User: The target is a STAS domain-containing protein from Alphaproteobacteria, possibly one domain of it: MVSVRKEAIVTIEGTLGVKDSKDIGQRLYEALDKHECVTIDVHEQAECSIGIVQIIISAQRTARHLGRELRLADTPSPAFKTILIRAGLLSPDGGARTEEEQFWVSSAAELDRELDGVTS

The starting design is an 85-residue minibinder: SYYEKEAEKAIKEMEKQVKAMIKEEPSLKELYKKGMKQFAQLRKIYAKKSPSQRMRVALKITRLAKEIVEEAKRLLEARRKAKAQ

The predicted pose of the binder on its target:
């Protein structure tokens, strides 16, 4: 196997226009191609931007195709959670019972802090 | 799963190697006991997590087991050098 790095973080910040989707999608593809795990850090300004959900869904397909792990850095803001509910990606009550729904509400940062608290 | 099997394998290999090193250097018992307490805590976290998060916990377990082996080796080598003087 060609040497594959372990982890990367891809930060998505600022208000995204329609043209930014191609560039961000390419950044995510390259990160997933080169790393076993990619964490997407979506800043508050980008959460409600046009296309952010489709960018992340496309990254999930890429991760599945390449056999990589994909995570979100933080839980969604209340506004983003509303978007996810309306898109059918979370239950109408905002709960997350399926594995697909749990992806959207998980916090990689919170889990990593919990695990690091156990190990030095 | 693959990650769970790798974690179990890593713990067993750590136990085998570190126990052998403890026979030569008993002070390594404390490193071993600390590691076993950490594994118990990680298993508790594992039980509470979703399938996708469990994969991450299993990876952490594997990493910790390998780190304990390497730390034990470093301490044993340092002890051997001190005795050779």
């Amino acid at each position: 196997m060609v040497s594959v790095r372990k982890e990367a973080i891809v930060t998505i910040e600022g208000t995204l226009g329609v043209k930014d989707s191609k560039d961000i999608g390419q950044r995510l593809y390259e990160a997933l191609d080169k790393h076993e795990c990619v964490t997407i850090d979506v800043h508050e300004q980008a959460e409600c931007s046009i296309g952010i959900v489709q960018i992340i869904i496309s990254a999930q397909r890429t991760a599945r195709h390449l056999g990589r792990e994909l995570r979100l850095a933080d839980t969604p803001s209340p506004a983003f959670k509303t978007i996810l509910i309306r898109a059918g990606l979370l239950s109408p009550d905002g709960g997350a019972r399926t594995e697909e729904e749990q992806f959207w509400v998980s916090s990689a940062a919170e889990l990593d802090r919990e695990l690091d608290g156990v190990t030095s | 799963s693959y990650y769970e099997k790798e974690a179990e394998k890593a713990i067993k290999e750590m136990e085998k190697q570190v126990k052998a090193m403890i026979k030569e250097e008993p002070s390594l018992k404390e490193l071993y006991k600390k590691g076993m307490k950490q594994f118990a805590q990680l298993r508790k976290i594992y039980a509470k997590k979703s399938p996708s998060q469990r994969m991450r916990v299993a990876l952490k377990i594997t990493r910790l087991a390998k780190e304990i082996v390497e730390e034990a080796k470093r301490l044993l080598e340092a002890r051997r050098k001190a005795k050779a003087q």

How does it sit?

Expert: Its second and third helices lie against the target's C-terminal helix, covering L111, E114, L115, V118 and T119. The binder also reaches target E99 and Q102, and strand residues E7 and E69. Every structure and binding effect here is a computed prediction, with nothing measured.

User: The first step is Q41K/K49F. Binder Q41 rests on target V118, and loop residue K49 forms a salt bridge with E114. What does this do to binding?

Expert: It is predicted to impair binding severely, leaving no reliable bound structure. Removing the salt bridge or putting a charge beside V118 could each be responsible.

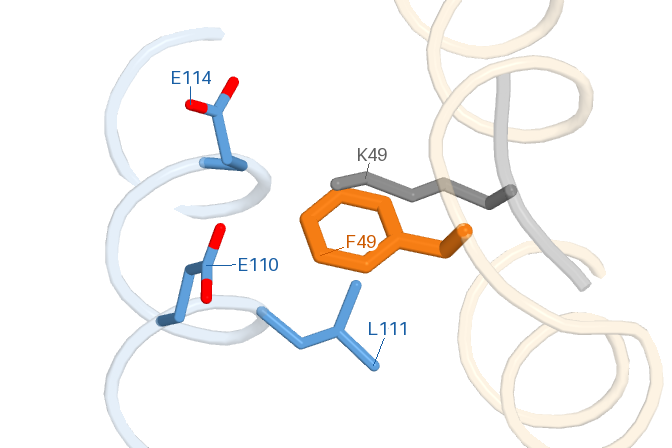
K49F near target E110, L111 and E114, with the old side chain gray, the new one orange and target residues blue. Here and below, any dashes link polar atoms that lie close in one sampled model; a bond that most other predictions lack is treated as absent in the text.

User: Binder V57, in helix 3, touches target L115. Would V57I leave binding unaffected?

Expert: No, predicted binding drops. Isoleucine still touches L115, so the contacts offer no explanation, though its extra carbon may fit awkwardly.

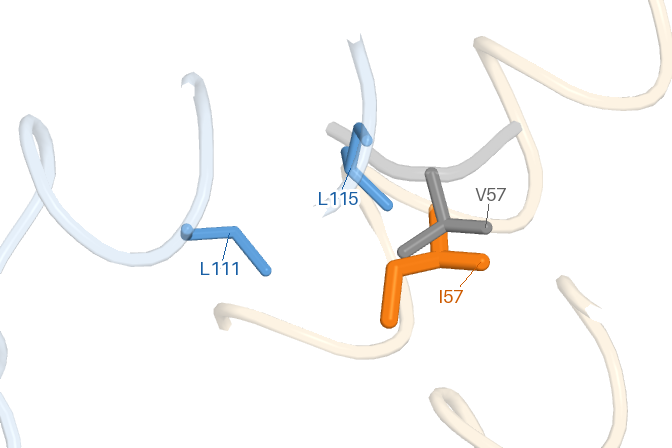
V57I with target L111 and L115.

User: Binder L42, in helix 2, packs against target V118. Is L42Q likely to gain or lose affinity?

Expert: It is predicted to lose a great deal, and no dependable pose emerges. A polar amide is probably a poor substitute for leucine against a hydrophobic valine.

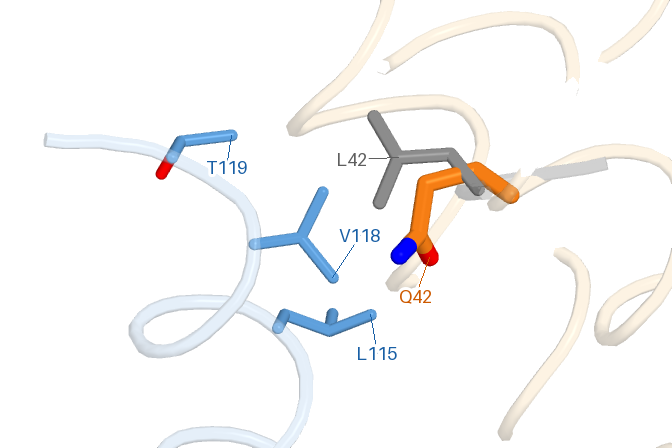
L42Q, laid onto the earlier design's pose, with target L115, V118 and T119.

User: Further along helix 2, I45 lies against target E114 and L115. Does I45W bind more tightly than the current lead?

Expert: No, much less tightly by prediction. The binder cannot be placed with confidence, suggesting that tryptophan is too large for this space.

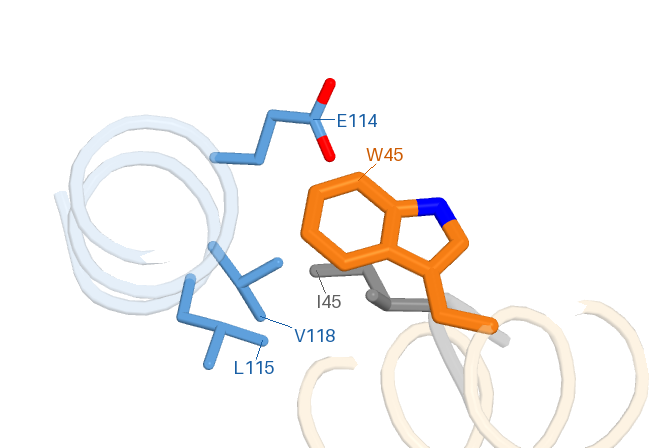
I45W with target E114, L115 and V118.

User: Binder K60, in helix 3, touches target L115 and T119 and forms a salt bridge with D116. Would K60V bind better or worse?

Expert: Better, as modelled, and it becomes the current lead. Valine keeps only the L115 contact, while binder P51 loosens from E99. A compact hydrophobic group against L115 apparently outweighs the salt bridge.

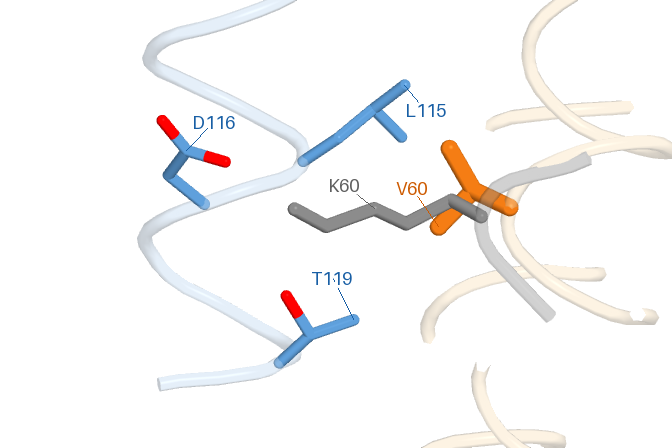
K60V with target L115, D116 and T119.

User: One helical turn on, binder L64 now only grazes target T119. Up, down or flat for L64F?

Expert: Predicted binding is flat, so leucine stays. Phenylalanine settles against T119, as does binder L42, but extra contact at this edge seems to add little.

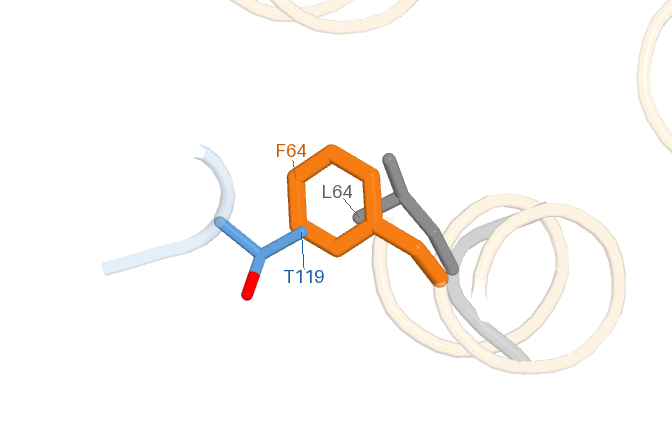
L64F with target T119.

User: Binder L42 sits on target V118, and loop residue S50 on Q102. What does L42W/S50Y do?

Expert: It sharply impairs predicted binding, with no trustworthy pose. Either large ring could crowd the interface, and their effects cannot be separated.

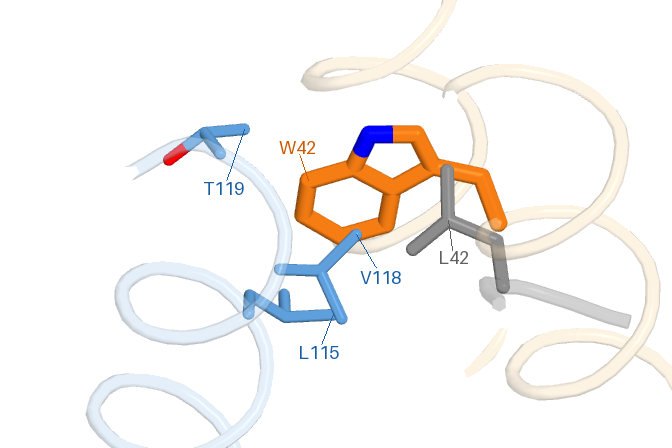
L42W with target L115, V118 and T119.

User: Binder V60 rests on target L115. Would V60A leave binding unaffected?

Expert: No, computed binding falls steeply. Alanine hardly reaches L115, and binder K49 loses a contact with L111, although L42 and L64 gain contact with T119. A methyl group seems too small to cover L115.

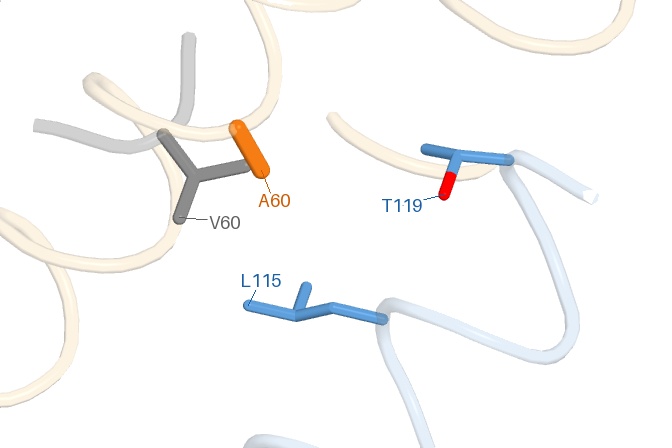
V60A with target L115 and T119.

User: Binder E67, in helix 3, has no consistent target contact. Is E67K likely to gain or lose affinity?

Expert: Likely neither: predicted affinity holds, and the current lead stands. Lysine brushes T119, binder L42 meets T119, and binder R63 pairs with target E7. Position 67 is probably too peripheral for its charge to matter much.

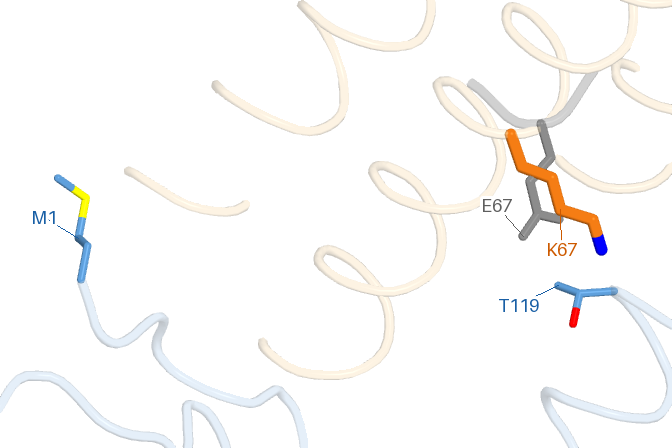
E67K with target M1 and T119.

User: Binder Y3, in helix 1, makes no lasting contact, and P51, starting helix 3, skims target E99 and Q102. Does Y3F/P51R bind more tightly than the current lead?

Expert: Yes, it is predicted to, and both mutations join K60V in the current lead. F3 lightly touches target E36, G67, R68 and E69, while R51 packs against E99 with a backbone hydrogen bond. Binder R56 gains contact with R71 and L64 with T119, while K49 leaves L111. Firmer contact at E99 may help, but neither mutation is tested alone.

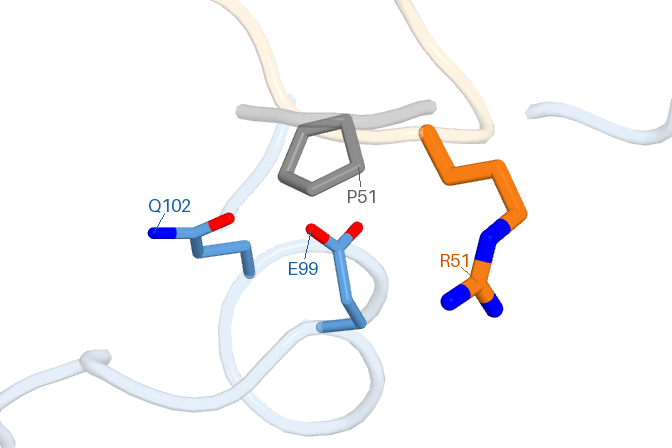
P51R with target E99 and Q102.

User: Binder L42 contacts target V118, and V60 contacts L115. Would L42Q/V60F bind better or worse?

Expert: Far worse, by prediction, with no credible bound arrangement. L42Q alone does the same in the starting design, so this says little about phenylalanine at 60.

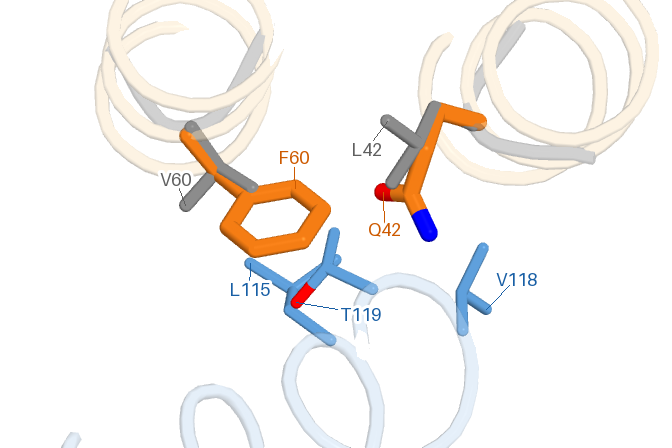
L42Q/V60F, laid onto the earlier design's pose, with target L115, V118 and T119.

User: Binder K49 pairs with target E114, and V57 touches L115. Up, down or flat for K49F/V57F?

Expert: Far down in the prediction, and the pose is uncertain. Both variants containing K49F fare badly, but even isoleucine is disfavored at 57, so either mutation could be the cause.

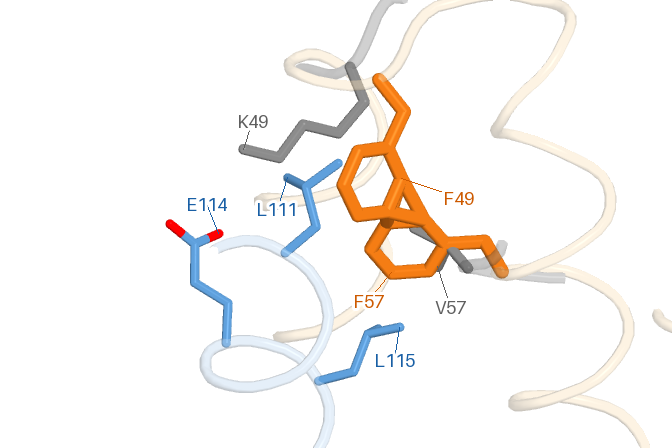
K49F/V57F with target L111, E114 and L115.

User: What does V60L do to binding, given that binder V60 lies against target L115?

Expert: It greatly impairs modelled binding. Leucine reaches both L115 and T119, but binder V57 loses L115 and L64 loses T119. Its longer side chain may push the neighbors away. With alanine also disfavored, valine's size and shape seem to matter.

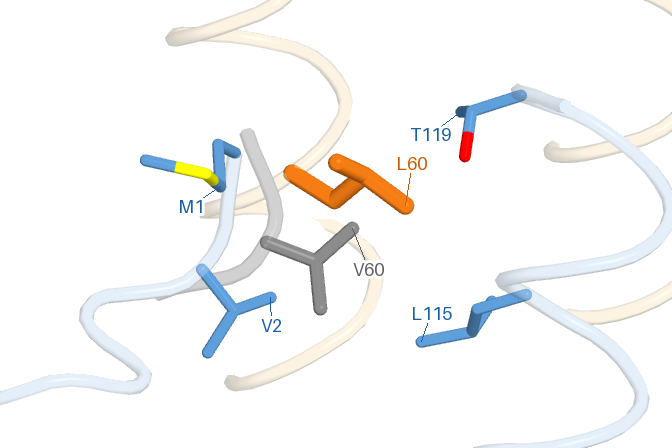
V60L with target M1, V2, L115 and T119.

User: Binder R56, in helix 3, forms salt bridges with target E7 and E69 and a backbone hydrogen bond with E69. It also touches L111, L115 and the like-charged R71. Would R56E leave binding unaffected?

Expert: No, expected binding drops heavily. Glutamate pairs with R71 and still touches L111, but gives up the original bridges and sits near negative E69 and D112. Binder L64 also leaves T119. This largely acidic patch appears to prefer a positive charge.

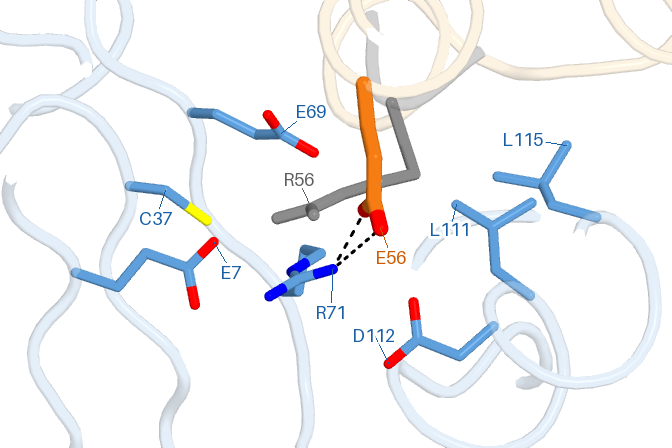
R56E with target E7, C37, E69, R71, L111, D112 and L115.

User: Binder Q38, in helix 2, touches target V118 and hydrogen-bonds to its backbone, while I45 contacts E114 and L115. Is Q38M/I45F likely to gain or lose affinity?

Expert: A large loss is predicted. Methionine cannot make that hydrogen bond and shifts to T119. Phenylalanine adds V118 to position 45's contacts, but binder V60 loses L115 and L64 loses T119. The ring may wedge the helices apart, consistent with I45W, though the missing bond could matter too.

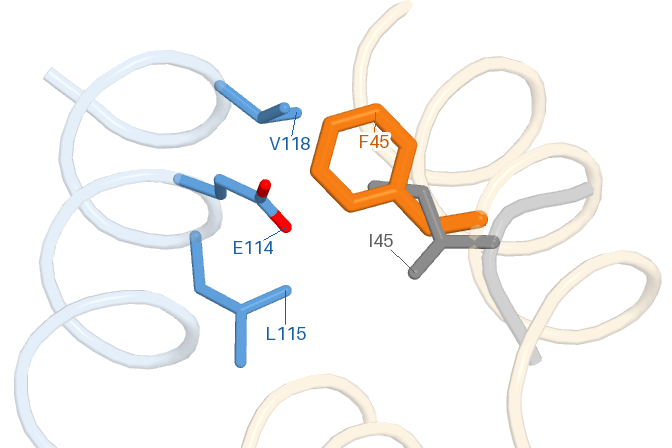
I45F with target E114, L115 and V118.

User: Binder Q41 touches target V118, and L64 touches T119. Does Q41I/L64I bind more tightly than the current lead?

Expert: No, it is predicted to bind far less tightly. Both isoleucines keep those partners, while binder K49 regains L111 and R56 loses R71. These small shifts do not explain the drop or single out either mutation.

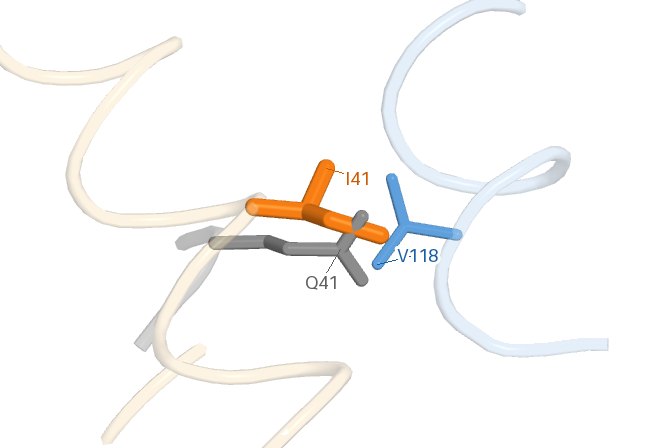
Q41I with target V118.

User: Which design comes out best, and what does this target want?

Expert: The best is Y3F/P51R/K60V, with a confidently modelled interface and far better predicted binding than the start: SYFEKEAEKAIKEMEKQVKAMIKEEPSLKELYKKGMKQFAQLRKIYAKKSRSQRMRVALVITRLAKEIVEEAKRLLEARRKAKAQ

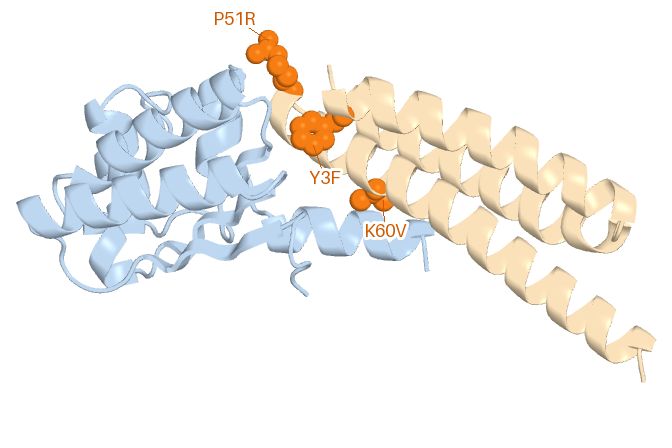
The final complex, with the target pale blue, the binder pale orange and side chains that differ from the start as orange spheres.

The predictions favor closely fitted aliphatic side chains along the target's C-terminal helix: binder L42 on V118, and I45, V57 and V60 around L115. They also favor positive R56 facing target E7 and E69. Binder Q38's hydrogen bond to V118, Q41's packing beside it and K49's salt bridge with E114 look worth keeping, though each is changed only alongside another mutation. F3 and R51 are favored as a pair, while the edge tolerates phenylalanine at 64 or lysine at 67 without gain.

The predictions argue against polar glutamine at 42, tryptophan at 45, isoleucine at 57, a negative charge at 56, and either shrinking or lengthening valine at 60. Around target L115, fit appears to count for more than added bulk.